# An antibody Fv on a small helical domain: a study in side-chain recognition

## The target and its site

The target is a DUF3263 domain-containing protein from Microbacteriaceae, and the sequence below may be one domain of it. The binder is an antibody Fv, with heavy chain HC and light chain LC. No binding was measured: structures and effects alike are the output of a structure prediction model.

Target sequence: MHVAQPSAKAAHDDLTELEAALLEFEELHPAHSLAKADALRDRFGMSPARYYQTLGILIESSAALRAHPLLVGRLRRTRDERRLRRRGDGSRATQ

Starting binder: VH: EVQLQQSGPELVKPGASVKISCKASGYTSTNTDMNWVKQSPEKSLEWIGEMDPGTGAATYNQNFKAKATLTVDQSSSTAYMQLKSLTSEDSAVYYCARPSDALRLTANDDFEVWGTGTTVTVSS VL: DIQMTQSPASLSASVGATVTITCRTSENVYGALAWYQQRQGKSPQLLVYAAKRLADGVPSRFSGSGSGTQYSLKINSLQSEDVARYYCQHSLRDPWTFGGGTQLEIK

Predicted structure:
């Protein structure tokens, strides 16, 4: 295990205001676009890459699932479907 | 537990440069950025910049781009800040600081660990 | 840059009192706001992060509140060891900025 030092901050079971705002933003802007990228930069100071990395971590939390169950469920399914396409099942081996 | 030990006080002449060190002890394999903060004699705090200790890449507050250079010596787990062309306005206490090691979901650079502070006095 | 207006600049109160320090931001920081305590001759210490979450080991008489552009640090049952300078800081986006500070004294 690489956990050599425990965190000084306890895990929390609710969303921060920023985390909630990002989930709400995703609900309102599900498709990526130049307008979405501009809005992310203007409102949150985030690049699209940082936003989607943050969102990927955020949808794993139980607080996010409780607050936005349909969105989080959809995003988890979309992530899982992309992982299957990139890897395929192991029994398909050759091209 | 992470502790940040800084180099001792500096008394320097105008126009000189100083290099302040910040040595992390405890766990040095964390990926949190090292930040630097200036506290002026009037006790205001200003963020100077941050440096990724793994890559050495630095991001600066615009107001400090011409003044400060952030570096790291990975082999000794020591971060450095060099201040150049010193004037009396640079007399301050300088801190290194790191965000929490805990996984955070958003960009909250709340400085949980602060260095011991380094007083720089620029005298004419 | 996001401007941070902290008030009051100084205050004096008796042991046992409740005091409130405010921090206004020039734009919505979405609760990405921290409070620090700096005792005389010491480094700052984190008290509150994410506007209202207490850092580990901070007494429950401290509390943070607020949203949008207005935030507060409240100290209930003021103790003599609370003599310090207090700062707010936003962490929404580069550059991170601090309030001007509040010096708290005991009468």
């Amino acid at each position: 295990m690489h956990v050599a030092q425990p965190s000084a901050k306890a895990a929390h079971d609710d969303l921060t205001e920023l985390e909630a705002a990002l989930l709400e933003f995703e609900e309102l802007h599900p498709a990526h676009s130049l307008a979405k990228a501009d809005a992310l930069r203007d409102r949150f100071g985030m690049s699209p890459a940082r936003y989607y990395q943050t969102l990927g971590i955020l949808i794993e939390s139980s607080a996010a699932l409780r607050a936005h169950p349909l969105l989080v469920g959809r995003l988890r399914r979309t992530r899982d479907e992309r992982r299957l396409r990139r890897r395929g099942d192991g029994s398909r081996a050759t091209q | 537990e992470v502790q940040l030990q800084q180099s001792g006080p500096e008394l320097v002449k105008p126009g000189a440069s100083v290099k302040i060190s910040c040595k992390a002890s405890g766990y040095t394999s964390t990926n949190t950025d090292m930040n630097w903060v200036k506290q002026s004699p009037e006790k205001s705090l200003e963020w100077i910049g941050e440096m990724d200790p793994g890559t050495g890449a630095a991001t600066y507050n615009q107001n400090f781009k011409a003044k400060a250079t952030l570096t790291v010596d990975q082999s000794s787990s020591t971060a450095y800040m060099q201040l150049k062309s010193l004037t009396s306005e640079d007399s301050a206490v300088y801190y290194c600081a790191r965000p929490s090691d805990a996984l955070r979901l958003t960009a909250n650079d709340d400085f949980e660990v602060w260095g011991t502070g380094t007083t720089v006095t620029v005298s004419s | 840059d996001i401007q941070m207006t902290q008030s009051p600049a100084s205050l004096s109160a008796s042991v046992g009192a409740t005091v409130t320090i405010t921090c206004r931001t020039s734009e919505n920081v979405y609760g990405a706001l921290a409070w620090y305590q700096q005792r005389q001759g010491k480094s700052p210490q984190l008290l509150v992060y994410a506007a209202k979450r207490l850092a580990d080991g901070v007494p429950s008489r401290f509390s943070g509140s607020g949203s949008g552009t207005q935030y507060s640090l409240k100290i209930n049952s003021l103790q003599s060891e609370d003599v310090a300078r207090y700062y707010c800081q936003h962490s929404l986006r580069d550059p991170w900025t601090f309030g001007g500070g509040t010096q708290l004294e005991i009468k």

Numbering runs sequentially along each chain. The site combines a loop, S7 to T16, with the helical residues that follow it (E17, L18, E19, A21) and a second helical surface running from R41 through R50 to L58. Charges of both signs (K9, D14, E19, D42, R50) surround greasy patches at L18, F44, M46 and I57. In the starting model, HC D110 forms a salt bridge with target K9, LC R53 forms another with D14, and LC Y30 lies against L18, A21 and F44.

## CDR-L3 and the D42–G45 stretch

The first mutant is HC D101E with LC R93K. HC D101, in CDR-H3, only grazes target Q5; LC R93, in CDR-L3, rests against G45. Affinity of the binder for the target following D101E/R93K, with the starting design as reference, is predicted to increase greatly, and this mutant becomes the reference. HC E101 has no steady contact, while the LC K93 side chain hydrogen-bonds to the backbone of D42. That new polar contact may contribute, though the two mutations are not separated.

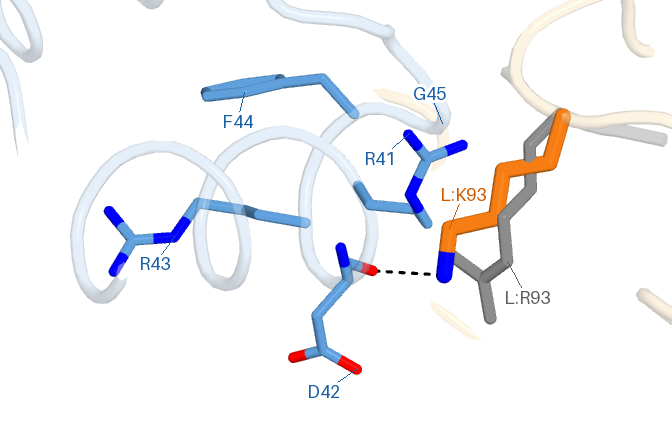
LC R93K beside target residues R41 to G45, with the old side chain in gray, the new one in orange and the target in blue. In every panel, a dashed line is a polar contact in that particular model; the text follows the consensus of the predictions, so the two can differ.

The next mutant combines HC A107L, LC V29I and LC K93R. HC A107 just brushes R50, LC V29 has no steady contact, and LC K93 holds the D42 backbone. A107L/V29I/K93R is, by prediction, probably a worse binder, and the reference stands. The pose shifts: L107 now lies against R50 and T54, I29 still touches nothing steadily, and R93 returns to G45 without the D42 bond. Losing that bond is a plausible cost, but the shift clouds any assignment.

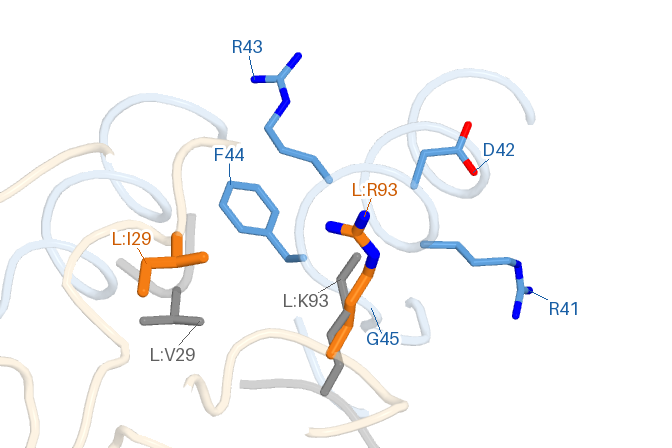
LC K93R and V29I near target residues R41 to G45.

## The tip of CDR-H3

Three neighbours change together in HC L105V/T106S/A107L. In the reference, L105 packs against I57, T106 grazes E19 and T54, and A107 brushes R50. Judged against the reference, the triple mutation is predicted to confer plainly improved binding to the target, and it is carried forward. V105 now meets E19 and T54, S106 skims R50, and L107 reaches L18, M46 and R50. Nearby, R104 gains a salt bridge with E19. The larger, greasy L107 probably buries more surface than alanine did, although the same A107L did not rescue the previous mutant.

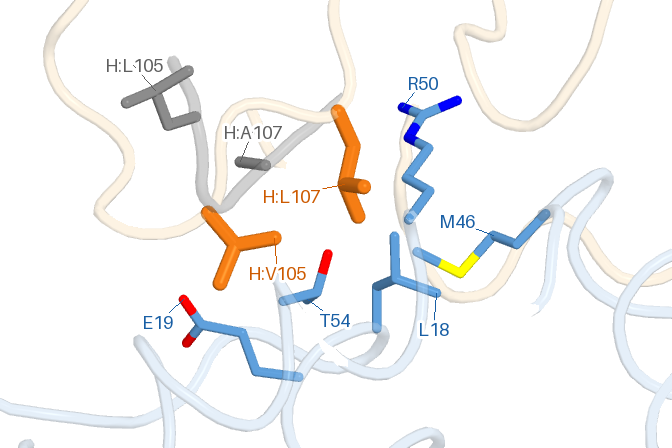
HC L105V and A107L near target residues L18, E19, M46, R50 and T54, with the old binder laid onto the new pose.

HC V105L now comes with LC K93H. V105 touches E19 and T54; K93 bonds to the D42 backbone and packs on G45. V105L/K93H on the binder: predicted binding is sharply down vs. the reference, which is kept. L105 finds no steady contact, and H93 keeps G45 but loses D42. L107 gains T54, evidently too little to compensate. The lost contacts on both chains are the likeliest cause, in unknown proportion.

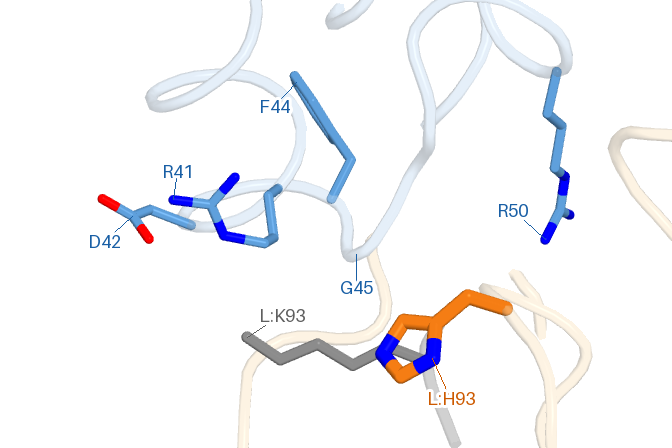
LC K93H near target residues R41, D42, F44, G45 and R50.

V105L returns, this time with HC P53T in CDR-H2, where P53 has no steady contact. Affinity following P53T/V105L, with the same reference, is predicted to decrease, and the mutant is dropped. T53 is as idle as P53 was, L105 again has no steady contact, and HC S100 and A102 let go of K9. Leucine is longer than valine and may fit poorly beside L107, so V105L is the likelier culprit, though not a proven one.

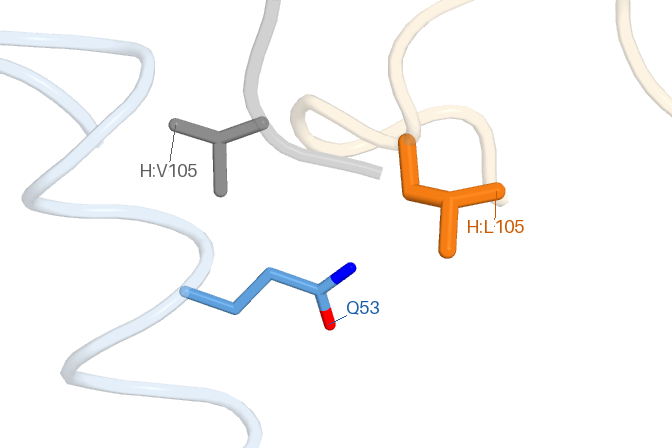
HC V105L near target residue Q53, with the old binder laid onto the new pose.

## Both chains along the N-terminal loop

LC R53N/D56N alters two CDR-L2 residues. R53 packs on H12 and grips D14 through a salt bridge and a hydrogen bond to its backbone; D56 packs on A8 and K9 and bonds to the backbone of K9 and A10. The double mutant is, on the model's evidence, probably a much worse binder, and the reference remains. Neither asparagine makes a steady contact, and HC S100, A102 and D110 all lose K9. Asparagine carries no charge, so it cannot replace the salt bridge to D14.

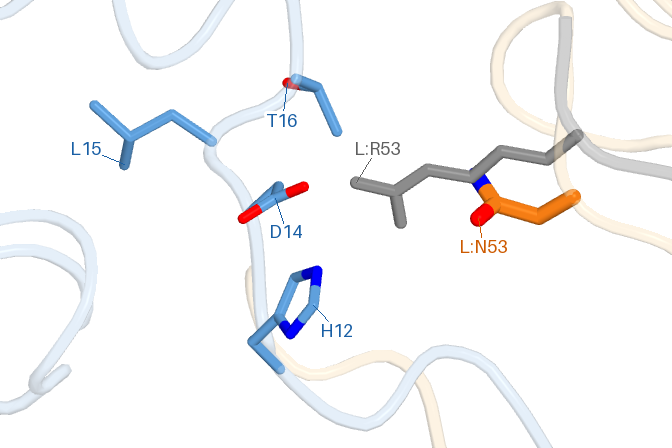
LC R53N near target residues H12, D14, L15 and T16.

The next mutant is HC S100T with LC K93H and W96A. S100 hydrogen-bonds to K9 and packs on it, K93 makes its D42 and G45 contacts, and W96 has no steady target contact. Judged against the reference, this combination is predicted to confer strongly diminished binding, and it is set aside. T100 loses K9, H93 again loses D42, and A96 touches nothing; HC R104 also releases E19, while LC A50 gains T16. The missing polar contacts probably matter, but the contacts do not show what W96A adds.

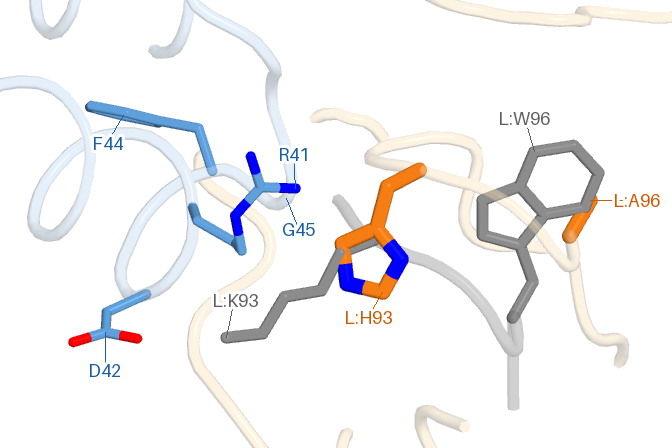
LC K93H and W96A near target residues R41, D42, F44 and G45.

HC R104I/L107E is joined by LC Y30S. R104 pairs with E19, packs on S61 and bonds to the H12 backbone; L107 covers L18, M46 and R50; Y30 packs on L18, A21 and F44 and shares a backbone-to-backbone hydrogen bond with L18. R104I/L107E/Y30S on the binder: predicted binding is far down vs. the reference, which is retained. The model cannot place this mutant reliably, so its new contacts cannot be read. Isoleucine, being uncharged, cannot restore the salt bridge to E19, which may be part of the loss.

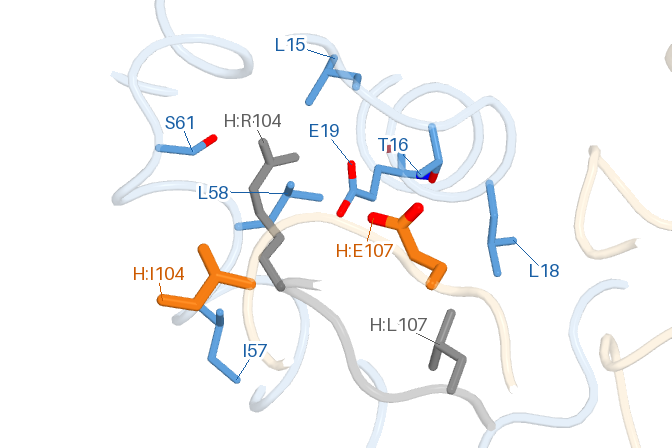
HC R104I and L107E near target residues L15, T16, L18, E19, I57, L58 and S61, with the mutant laid onto the earlier design's pose.

## The K9 and H12 corner

HC D110Y/LC D56Q replaces two acids near K9: D110 forms the salt bridge, while D56 packs on A8 and K9 and bonds to the K9 and A10 backbone. Affinity following these mutations, against the same reference, is predicted to decrease, and they are not kept. The pose shifts, neither new residue makes a steady contact, HC S100 and A102 leave K9, and R104 no longer packs on E19. Neither tyrosine nor glutamine supplies the negative charge that suits a lysine.

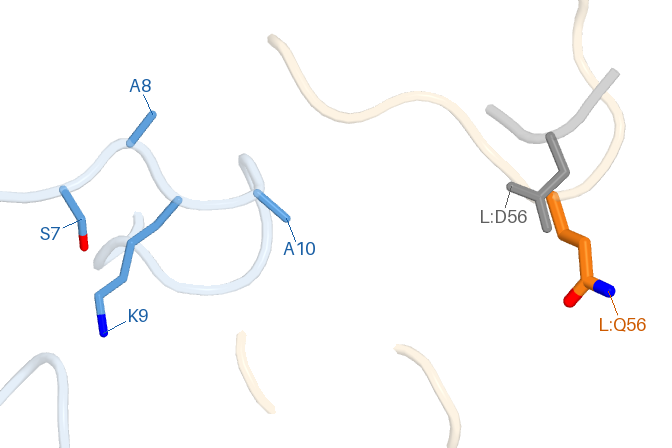
LC D56Q near target residues S7, A8, K9 and A10.

HC S100T/E112D comes with LC Y49H. S100 bonds to K9, E112 only skims A8 and K9, and Y49, a framework residue, packs on K9 and hydrogen-bonds to H12. The mutant is, by prediction, probably a worse binder, so the reference holds. All three new side chains lack steady contacts, HC A102 leaves K9, and LC R53 loses its salt bridge to D14. Histidine is smaller than tyrosine and may cover K9 less well.

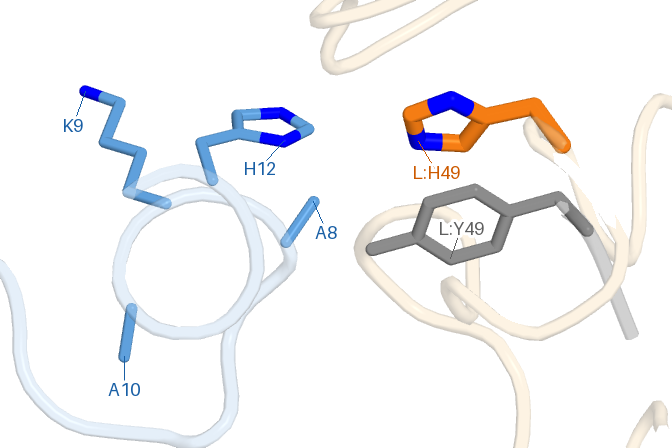
LC Y49H near target residues A8, K9, A10 and H12.

HC S106R/L107R is paired with LC Y49D. S106 barely meets R50, L107 covers L18, M46 and R50, and Y49 contacts K9 and H12. Judged against the reference, these mutations are predicted to confer severely diminished binding, and they are discarded. In a shifted pose, R106 and D49 have no steady contact, and R107 sits close to R50. HC S100, A102 and D110 lose K9, though LC Y30 gains E17. Repulsion between the two arginines is a likely contributor.

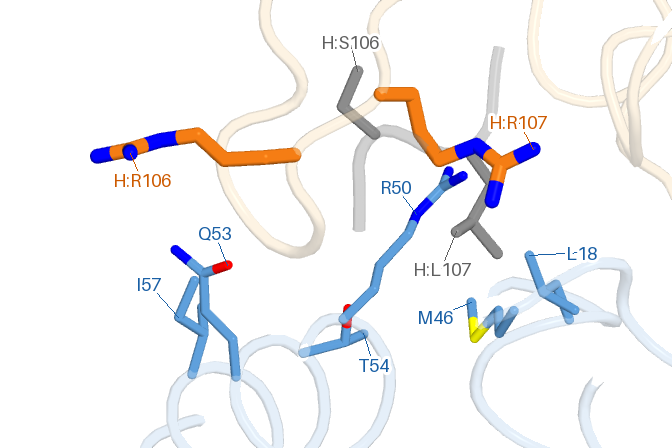
HC L107R and S106R near target residues L18, M46, R50, Q53, T54 and I57.

LC Y49I/R53V puts aliphatic side chains where Y49 bonds to H12 and R53 holds D14. Y49I/R53V on the binder: predicted binding is well down vs. the reference, which stays in place. The pose shifts again; I49 has no steady contact, V53 moves onto A11, and the heavy chain's contacts with K9 disappear, though V105 gains I57. Neither replacement has a side chain that can hydrogen-bond or carry charge, which fits the loss of both polar anchors.

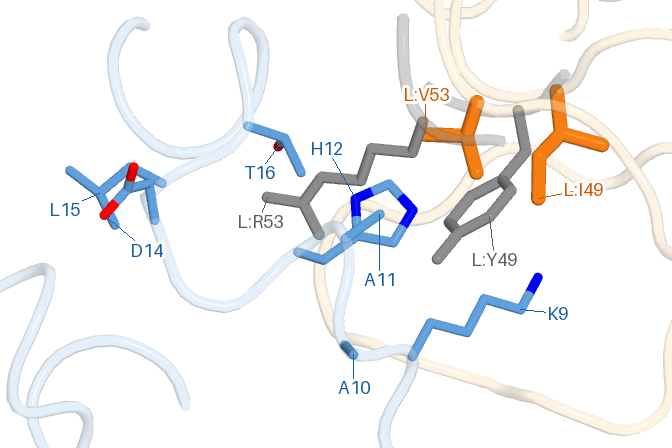
LC R53V and Y49I near target residues K9 to H12 and D14 to T16.

## CDR-H3 against R50

HC S106R/L107D is combined with LC R53K. S106 grazes R50, L107 spans L18, M46 and R50, and R53 holds H12 and D14. Affinity following S106R/L107D/R53K, relative to the reference, is predicted to decrease greatly, and the reference is unchanged. D107 does form a salt bridge with R50, but R106 finds nothing steady, K53 merely grazes H12, D14 and T16, and HC D110 loses K9. Aspartate is a poor partner for greasy L18 and M46, so the new salt bridge probably costs more than it brings.

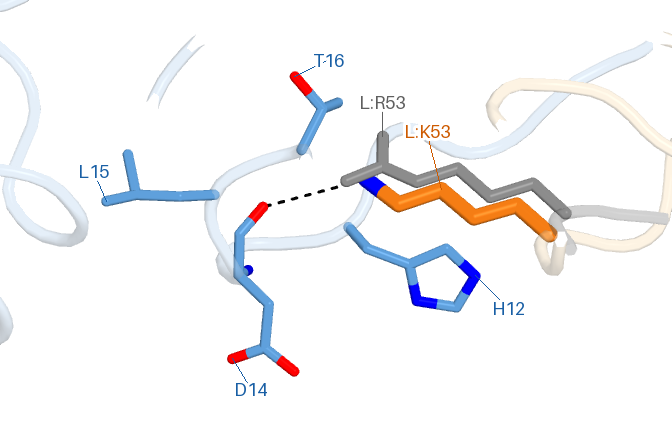
LC R53K near target residues H12, D14, L15 and T16.

HC S100L/V105L/L107A changes residues that touch K9, then E19 and T54, then L18, M46 and R50. The triple mutant is, as modelled, probably a far worse binder, and it goes no further. The pose shifts: L100 only brushes A8, L105 packs on I57, and A107 reaches nothing, while A102 leaves K9 and R104 leaves E19. Alanine is probably too small to fill the space of L107.

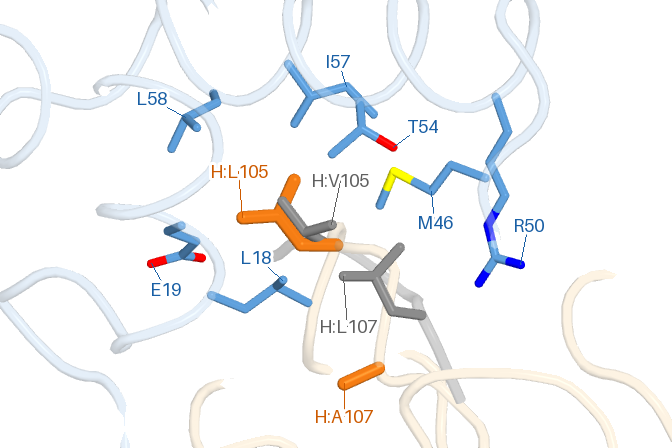
HC V105L and L107A near target residues L18, E19, M46, R50, T54, I57 and L58.

The last mutant is HC L107D/E112Y, replacing the leucine over L18, M46 and R50 and a glutamate that skims A8 and K9. Judged against the reference, it is predicted to confer much diminished binding. In a shifted pose, D107 only grazes K9 and R50, and Y112 packs on P6. L103, R104 and V105 pick up K9, H12 and Q53 respectively, but A102 loses K9 and LC R53 loses D14. Once more, a charged residue probably cannot replace leucine's greasy contacts.

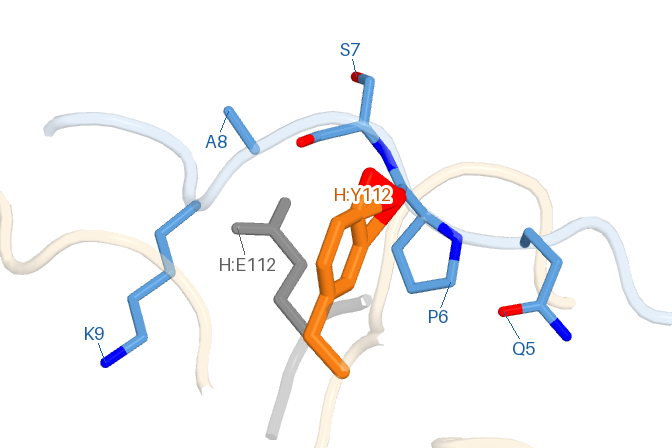
HC E112Y near target residues Q5 to K9.

The reference set by L105V/T106S/A107L is therefore the overall best. It carries HC D101E/L105V/T106S/A107L and LC R93K, and its predicted binding is far above that of the starting design, with moderate confidence in the modelled interface.

Final binder: VH: EVQLQQSGPELVKPGASVKISCKASGYTSTNTDMNWVKQSPEKSLEWIGEMDPGTGAATYNQNFKAKATLTVDQSSSTAYMQLKSLTSEDSAVYYCARPSEALRVSLNDDFEVWGTGTTVTVSS VL: DIQMTQSPASLSASVGATVTITCRTSENVYGALAWYQQRQGKSPQLLVYAAKRLADGVPSRFSGSGSGTQYSLKINSLQSEDVARYYCQHSLKDPWTFGGGTQLEIK

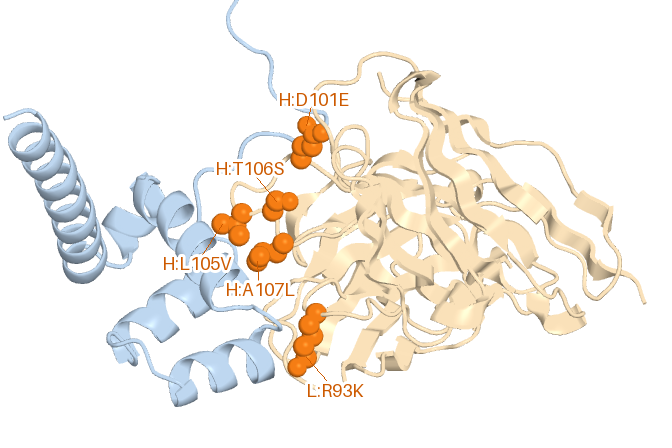
The whole final complex, with the target in pale blue, the binder in pale orange and the side chains that differ from the start as orange spheres.

## What this target wants from a binder

The predictions favor a greasy, mid-sized side chain at HC 107, facing L18, M46 and R50. Alanine, aspartate, glutamate and arginine all accompany losses there, even when aspartate pairs with R50. Leucine is no guarantee either, since it also appears in one losing combination. Beside it, valine at HC 105 looks preferable to leucine, which loses in three different combinations.

K9 wants negative charge and close, small neighbours: HC D110 and LC D56 serve it, with HC S100 and A102 alongside. LC Y49 adds an aromatic ring and a hydrogen bond to H12. D14 wants the arginine at LC 53; even lysine, which keeps the charge, accompanies a large loss. HC R104 answers E19, and LC K93 reaches the D42 backbone in a way that neither arginine nor histidine reproduces.

LC Y30 appears to matter against L18, A21 and F44, but its single test is unreadable. LC G31, which bonds through its backbone to E17, and LC L92, which packs on L18 and F44, are untested.

What the predictions advise against is positive charge facing R50, charge over the L18 and M46 patch, and neutral replacements for the residues that pair with K9, D14 and E19. Almost every mutation here was tried in company, so these are preferences for whole combinations more surely than verdicts on single residues.